# Editing a nanobody against an HTH HARE-type domain

The target is an HTH HARE-type domain-containing protein from Nitrososphaerota.

Target sequence: MKKSKNLKIVGVRMSDANDSIHGIVVRILKQSGKPMRVKDITEKVLKIKKIHSKTPMNSVVNKLQTSKHVIRIGHGLYSYKE

Starting nanobody, numbered sequentially along the chain: QVQLVESGGGLVQAGGSLRLSCAASGSLSNILHMGWYRQAPGKQRELVAVIIKKRRPWYADSVEGRSTISSDNAKNTVYLQLSSLKPEDTAVYYCNAGIESSSSGYDEKWYWGQGTQVTVSS

In silico complex, binder last:
Amino acid sequence: MKKSKNLKIVGVRMSDANDSIHGIVVRILKQSGKPMRVKDITEKVLKIKKIHSKTPMNSVVNKLQTSKHVIRIGHGLYSYKE
Amino acid sequence: QVQLVESGGGLVQAGGSLRLSCAASGSLSNILHMGWYRQAPGKQRELVAVIIKKRRPWYADSVEGRSTISSDNAKNTVYLQLSSLKPEDTAVYYCNAGIESSSSGYDEKWYWGQGTQVTVSS
Repeated sequence: MKKSKNLKIVGVRMSDANDSIHGIVVRILKQSGKPMRVKDITEKVLKIKKIHSKTPMNSVVNKLQTSKHVIRIGHGLYSYKE
Repeated sequence: QVQLVESGGGLVQAGGSLRLSCAASGSLSNILHMGWYRQAPGKQRELVAVIIKKRRPWYADSVEGRSTISSDNAKNTVYLQLSSLKPEDTAVYYCNAGIESSSSGYDEKWYWGQGTQVTVSS
């Protein structure tokens, strides 16, 4: 994965390093302050990062289900794990 | 082994209020969330409200603005206050908790209470 410079994208915070899908997902949940539906998480991820998949939502779900920084609180509903 | 015991259900007139309680006991190592589901006859169980550790509570749209979930951490008890009750709120309400037994982050188990009936008459 290429290291990105501080890229300016409208409505999105950037860093000095490329963020993985997992890292972006965790940051979105942490910053939201509330649980989010998979659809809404996926929409925000796609504003930041191109996902090379015909089913980008499944890529996001995979990271949500395998992250120790995320808890599932209902069907398709996830929260940051403090 | 964890036990969840609900109380506070019953028959209430439309427009009335109820307070449900859920007391947790047993091996309560790390409670990640506690909350309430409900299941009306012929419908799927749905999440109603949940308290999430160190985060804001969450409410289903159907009860937003007329419910409050709260906790008494000293008693490991969660409360759901329902007001402005409607006949469509009639359901069995189940307490649910997600509890983690280690710090690894991969061993959360979900526990369920027996349910308490709420019946809202018109």

Every structure and every effect on binding described here is predicted by computation, not measured.

## CDR2 and its surroundings

Q: What does R55Y/W58G do? The binder's Arg55 hydrogen-bonds to the backbone of target Leu29 and Lys30, touches Gly33 and Tyr80, and forms a salt bridge with Glu82. Binder Trp58 rests on target Pro35 and Leu77.

A: It ranks far worse, and no reliable binding mode emerges. A charged anchor and a broad aromatic surface disappear together, so neither edit can be blamed alone.

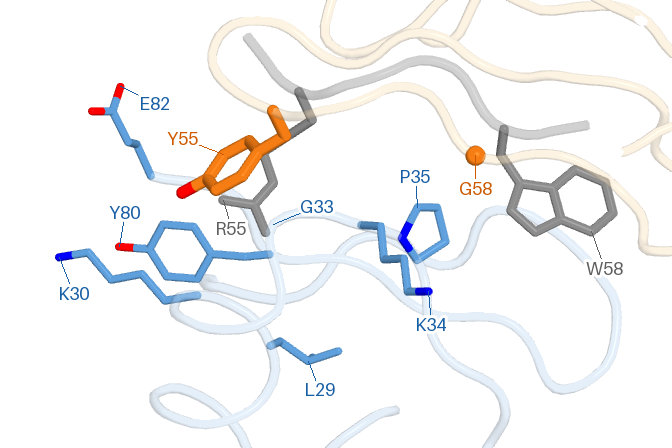
R55Y/W58G near target Leu29, Lys30, Pro35 and Glu82, with old side chains in gray, new ones in orange and target residues in blue. Only one of the repeated predictions is pictured each time, with dashes for its possible hydrogen bonds; the text counts only contacts that most of the models share.

Q: How does I52F/G105A fare? Binder Ile52 sits against target Pro35, Ile73 and Ser79, while Gly105 in CDR3 grazes target Lys68 and Lys81.

A: This variant underperforms badly in silico, with no dependable placement on the target. Both edits add bulk, so crowding at either site is possible.

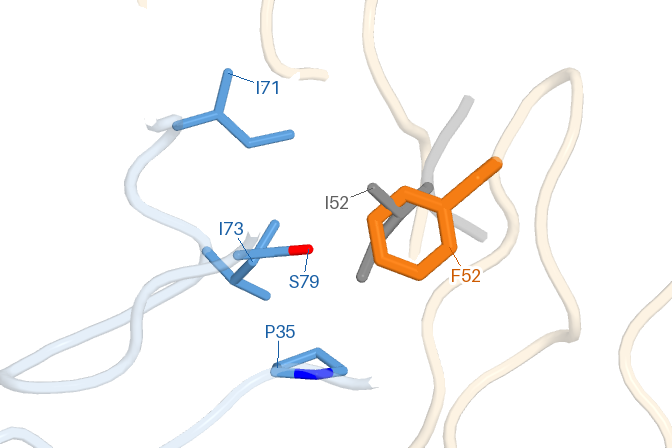
The I52F edit with target Pro35, Ile71, Ile73 and Ser79.

Q: Binder Lys54 lies against target Glu82. What happens with K54D?

A: The edit is predicted to destabilize the complex, and the binder's position becomes uncertain. Aspartate probably brings an unwelcome negative charge close to the glutamate.

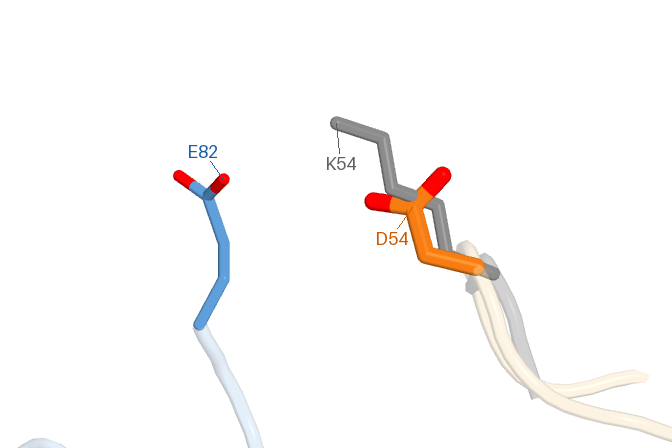
K54D beside target Glu82.

Q: What about R56L, where the binder's arginine hydrogen-bonds to the backbone of target Gly33?

A: It ranks better and becomes the parent sequence. Leu56 bonds to Gly33 backbone to backbone and leans on target Lys34. A neutral, hydrophobic side chain may suit that lysine better than another positive charge does.

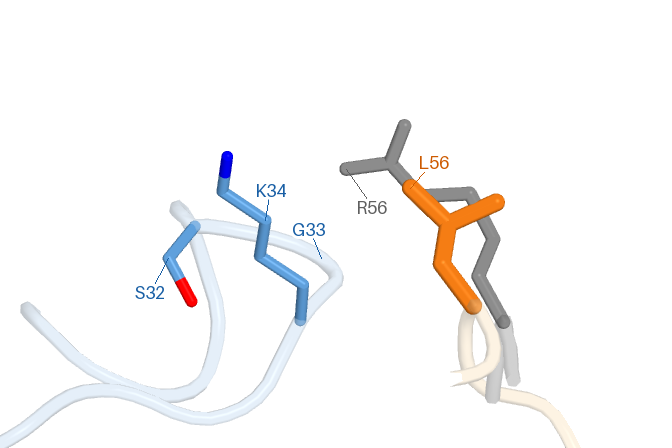
R56L with target Ser32, Gly33 and Lys34.

Q: Binder Arg55 links the backbone of target Leu29 and Lys30 with Tyr80 and Glu82. How does R55T compare?

A: It is predicted to destabilize the complex severely. Thr55 touches only target Lys34, and a new salt bridge from binder Lys54 to Glu82 does not make up the loss. Threonine likely lacks the reach and charge that let arginine join both sites.

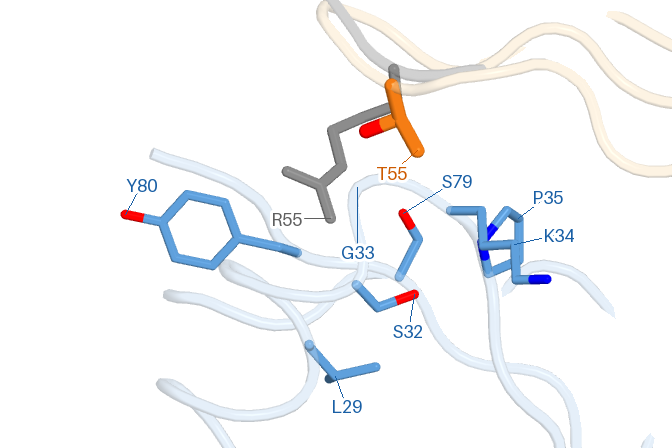
R55T among target Leu29, Gly33, Lys34 and Tyr80.

Q: Binder Trp58 covers target Pro35 and Leu77. What does W58L do?

A: The variant ranks far worse, with no trustworthy bound arrangement. Hydrophobicity alone seems insufficient here, and the patch probably needs tryptophan's wide, flat ring.

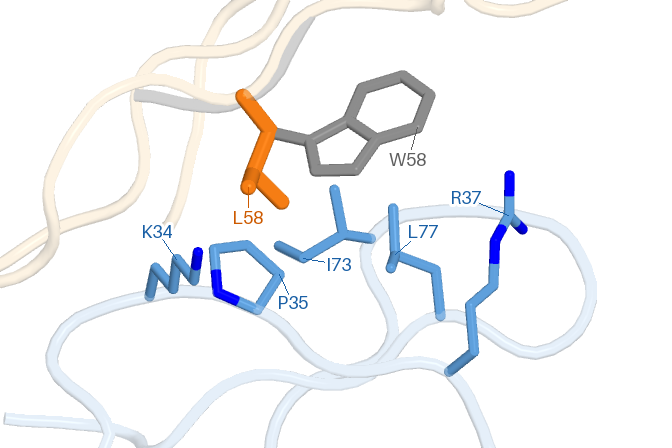
W58L, overlaid on the earlier design's pose, with target Pro35, Arg37 and Leu77.

## Across the binding loops

Q: In CDR3, binder Tyr106 lies against target Lys68. What follows from Y106G?

A: It ranks about the same, and the parent sequence is kept. Gly106 makes no lasting contact, which suggests the ring contributes little in this design.

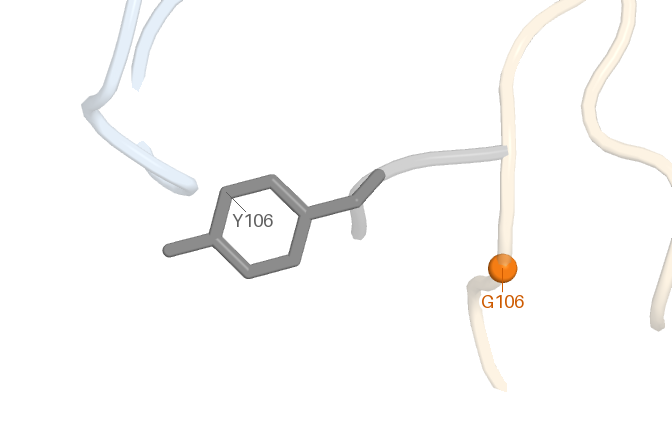
The binder around Y106G, with the old binder overlaid on the new pose.

Q: How does H33W/E100Q do? Binder His33 in CDR1 touches target Ile73, and Glu100 in CDR3 forms a salt bridge with target Lys81.

A: It underperforms in silico. Trp33 still meets Ile73, but Gln100 only brushes Lys81, and binder Ile52 loses target Ser79. The missing charge pair is a plausible cause, though this variant cannot separate the edits.

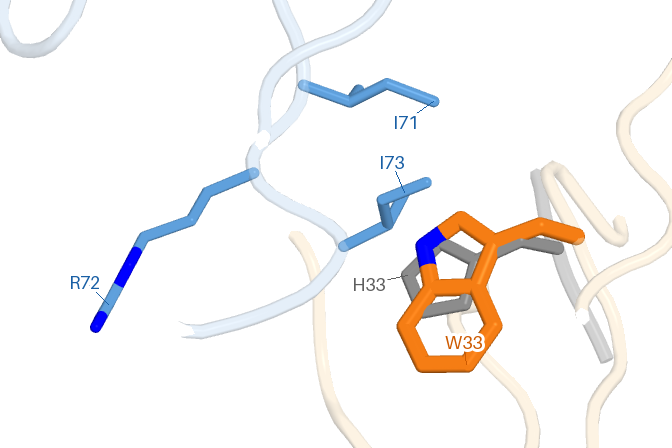
The H33W edit with target Ile71, Arg72 and Ile73.

Q: And K53L/L56P? Binder Lys53 hardly reaches target Glu82, while Leu56 bonds to the backbone of target Gly33 and rests on Lys34.

A: The pair ranks worse. Leu53 stays marginal, and Pro56 only skims Gly33. Proline has no backbone NH and restricts the loop, which may explain the lost bond, but K53L could also contribute.

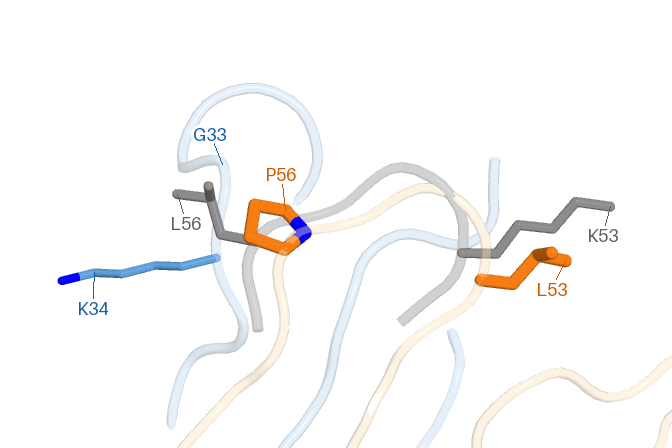
K53L/L56P near target Gly33 and Lys34.

Q: What does I52F do alone, at the binder position that meets target Pro35, Ile73 and Ser79?

A: It is predicted to destabilize the complex greatly, again leaving no reliable binding mode. Phenylalanine is probably too large for this space, and could account for the I52F/G105A result by itself.

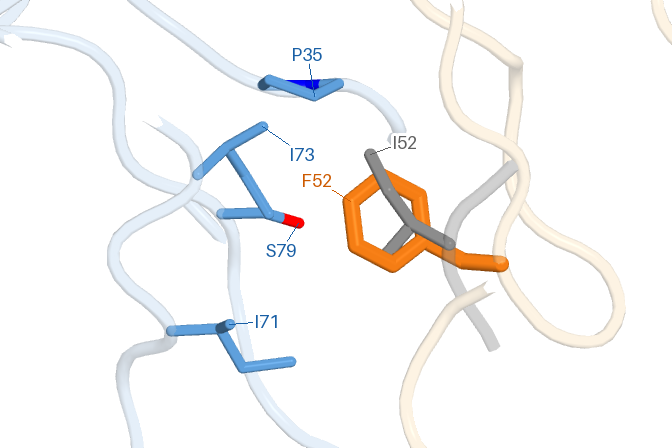
I52F with target Pro35, Ile71, Ile73 and Ser79.

Q: Binder Ile31 in CDR1 has no consistent target contact. What is the effect of I31V?

A: The ranking is essentially unchanged, so the parent sequence stays. Val31 also makes no stable contact, as fits a conservative edit outside the interface.

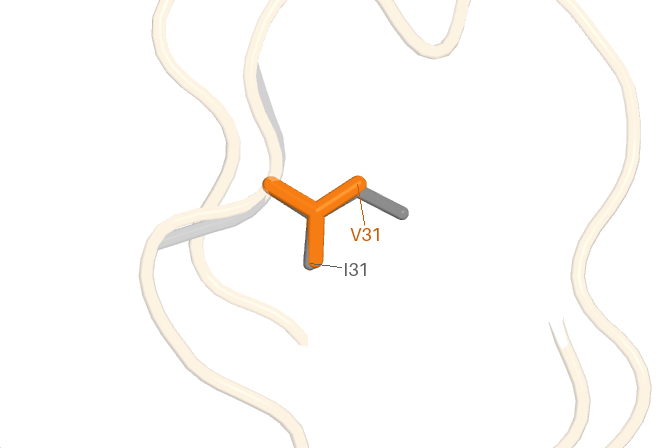
The binder around I31V.

Q: What about H33Y/I52V? Binder His33 and Ile52 both touch target Ile73, and Ile52 also meets Pro35 and Ser79.

A: This variant outperforms the parent sequence in silico and replaces it. Tyr33 lies across target Ile71 and Ile73 and hydrogen-bonds to the Ile73 backbone, while Val52 keeps only Ser79. Binder Trp58 gains target Arg37, and binder Trp110 leaves Ile73. Tyrosine's ring and hydroxyl may suit this strand, with valine making room, but neither edit is tested alone.

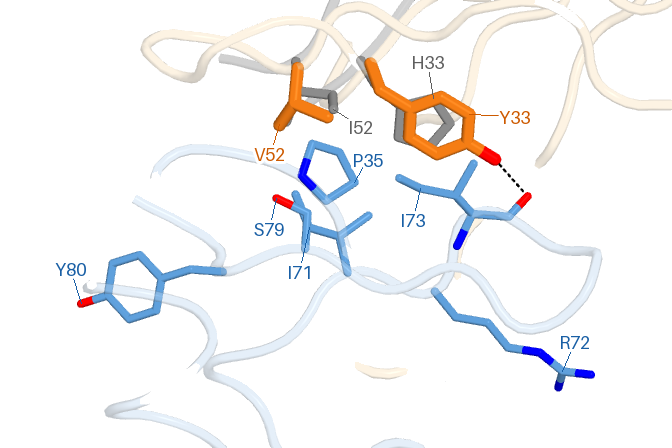
H33Y/I52V with target Pro35, Ile71, Ile73 and Ser79.

## Around the target's lysines

Q: Binder Gly105 just brushes target Lys81. How does G105P fare?

A: It ranks worse. Pro105 touches target Lys68, and binder Val52 and Glu108 gain target Ile73 and Ile71, respectively. These added contacts do not explain the drop. The loop may need glycine's flexibility.

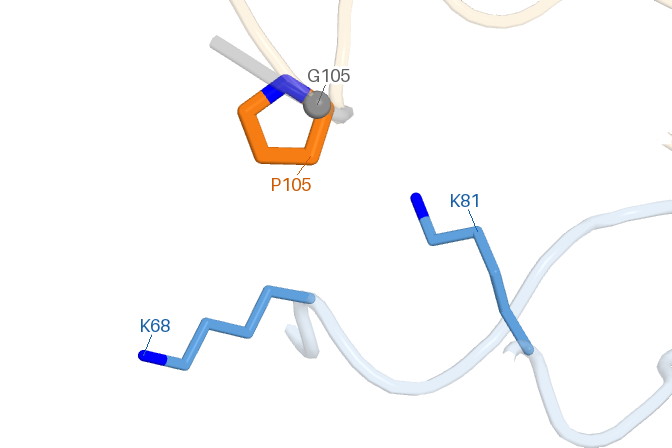
G105P with target Lys68 and Lys81.

Q: Binder Glu100 forms a salt bridge with target Lys81. What does E100Q do by itself?

A: It is predicted to destabilize the complex. Gln100 scarcely reaches Lys81, and binder Arg55 no longer presses against target Glu82. Glutamine is similar in size to glutamate, so the negative charge is probably what matters, here and perhaps in H33W/E100Q.

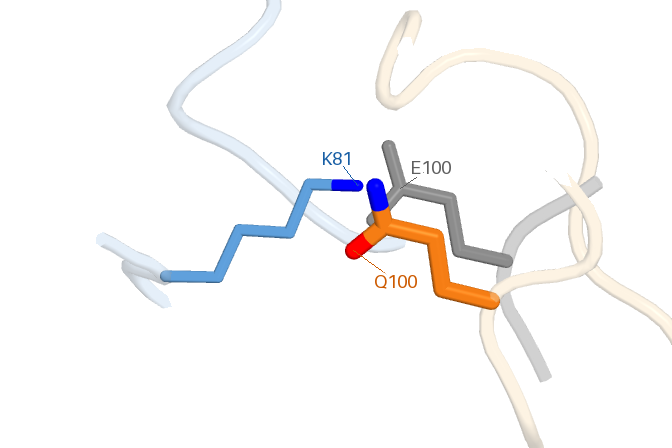
E100Q beside target Lys81.

Q: Binder Leu56 touches target Gly33 and bonds to its backbone. What happens on restoring arginine with L56R?

A: The variant underperforms in silico. Arg56 keeps the Gly33 bond and adds one to the backbone of target Ser32, but puts its positive charge near target Lys34. Binder Tyr106 also loses target Lys68. Repulsion from Lys34 would fit both this result and R56L.

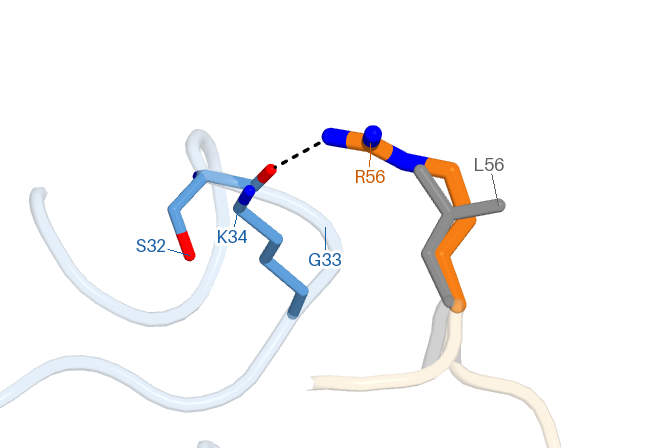
L56R with target Ser32, Gly33 and Lys34.

Q: What does G105Q do, at the binder glycine that grazes target Lys81?

A: It ranks worse. Gln105 finds no steady partner. Binder Val52 gains target Ile73, while binder Arg55 stops pressing against target Glu82. With both a rigid and a flexible replacement faring worse, the loop may prefer no side chain here.

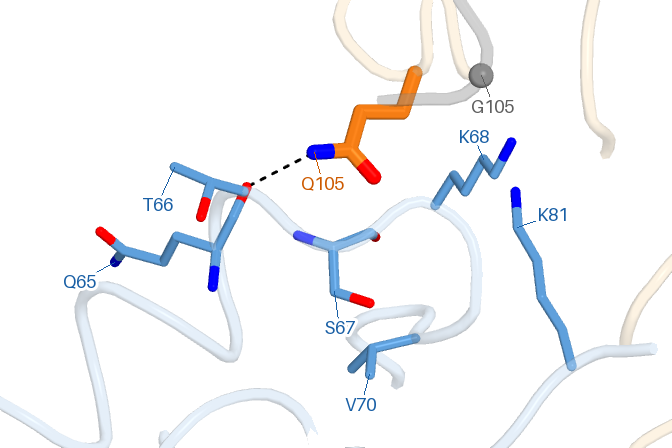
G105Q with target Thr66, Ser67, Lys68 and Lys81.

## The target's strand and the CDR2 edge

Q: Binder Glu108 makes only glancing contact with target Val70, Ile71 and Arg72. How does E108Q compare?

A: It is predicted to stabilize the complex and becomes the parent sequence. Gln108 and binder Trp110 now both rest on Arg72 and hydrogen-bond to its backbone. Binder Val52 loses target Ser79, and Leu56 no longer leans on target Gly33. Unlike glutamate, glutamine can donate a hydrogen bond to a backbone carbonyl, which may matter more here than an opposite charge near Arg72.

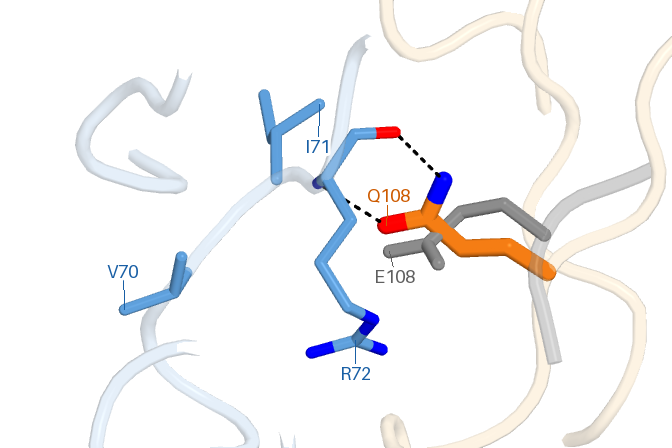
E108Q with target Val70, Ile71 and Arg72.

Q: Binder Pro57 lies at the fringe of target Lys34. What does P57Y do?

A: This variant ranks worse. Tyr57 only skims target Pro35. Binder Val52 and Leu56 regain their contacts, but binder Leu32 loses target Lys81, Val50 loses target Leu77, and Arg55 loses its bond to target Leu29. Proline may help hold CDR2 in shape.

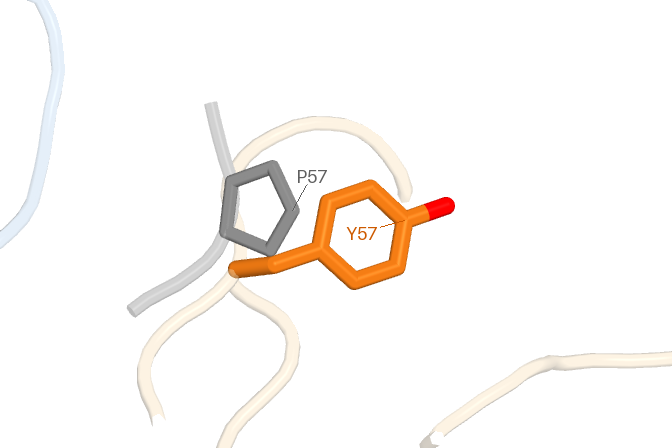
The binder around P57Y.

## What this target wants from a binder

The best design carries H33Y/I52V/R56L/E108Q. It ranks far better than the starting nanobody, and its interface is predicted with confidence.

Final sequence: QVQLVESGGGLVQAGGSLRLSCAASGSLSNILYMGWYRQAPGKQRELVAVIVKKRLPWYADSVEGRSTISSDNAKNTVYLQLSSLKPEDTAVYYCNAGIESSSSGYDQKWYWGQGTQVTVSS

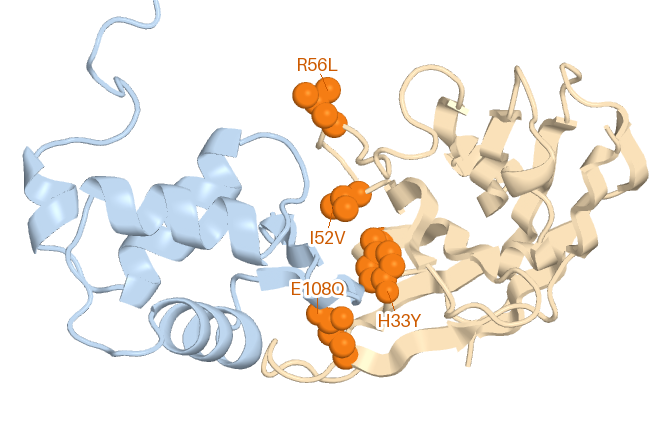
The final complex, with the target in pale blue, the binder in pale orange and side chains that differ from the start as orange spheres.

The predictions favor two anchors in the binder's CDR2. Position 55 calls for a long, positive arginine that reaches the backbone of target Leu29 and Lys30 as well as Glu82. Position 58 calls for a broad tryptophan over target Pro35, Arg37 and Leu77.

Along the target's strand from Ile71 to Ile73, they favor side chains that combine close contact with hydrogen bonds to the backbone. In the binder these are Gln108, accompanied by Trp110, and Tyr33, tested only together with the small Val52.

Near the target's lysines, the favored choices are a negative Glu100 facing Lys81 and a neutral Leu56 beside Lys34. Binder Gly105 and Pro57 are best kept, probably for loop shape, while the edits tried at 31 and 106 make little difference.

The predictions argue against a bulky ring at binder position 52, a negative charge at 54, a positive charge or possibly proline at 56, and smaller side chains at 55 or 58.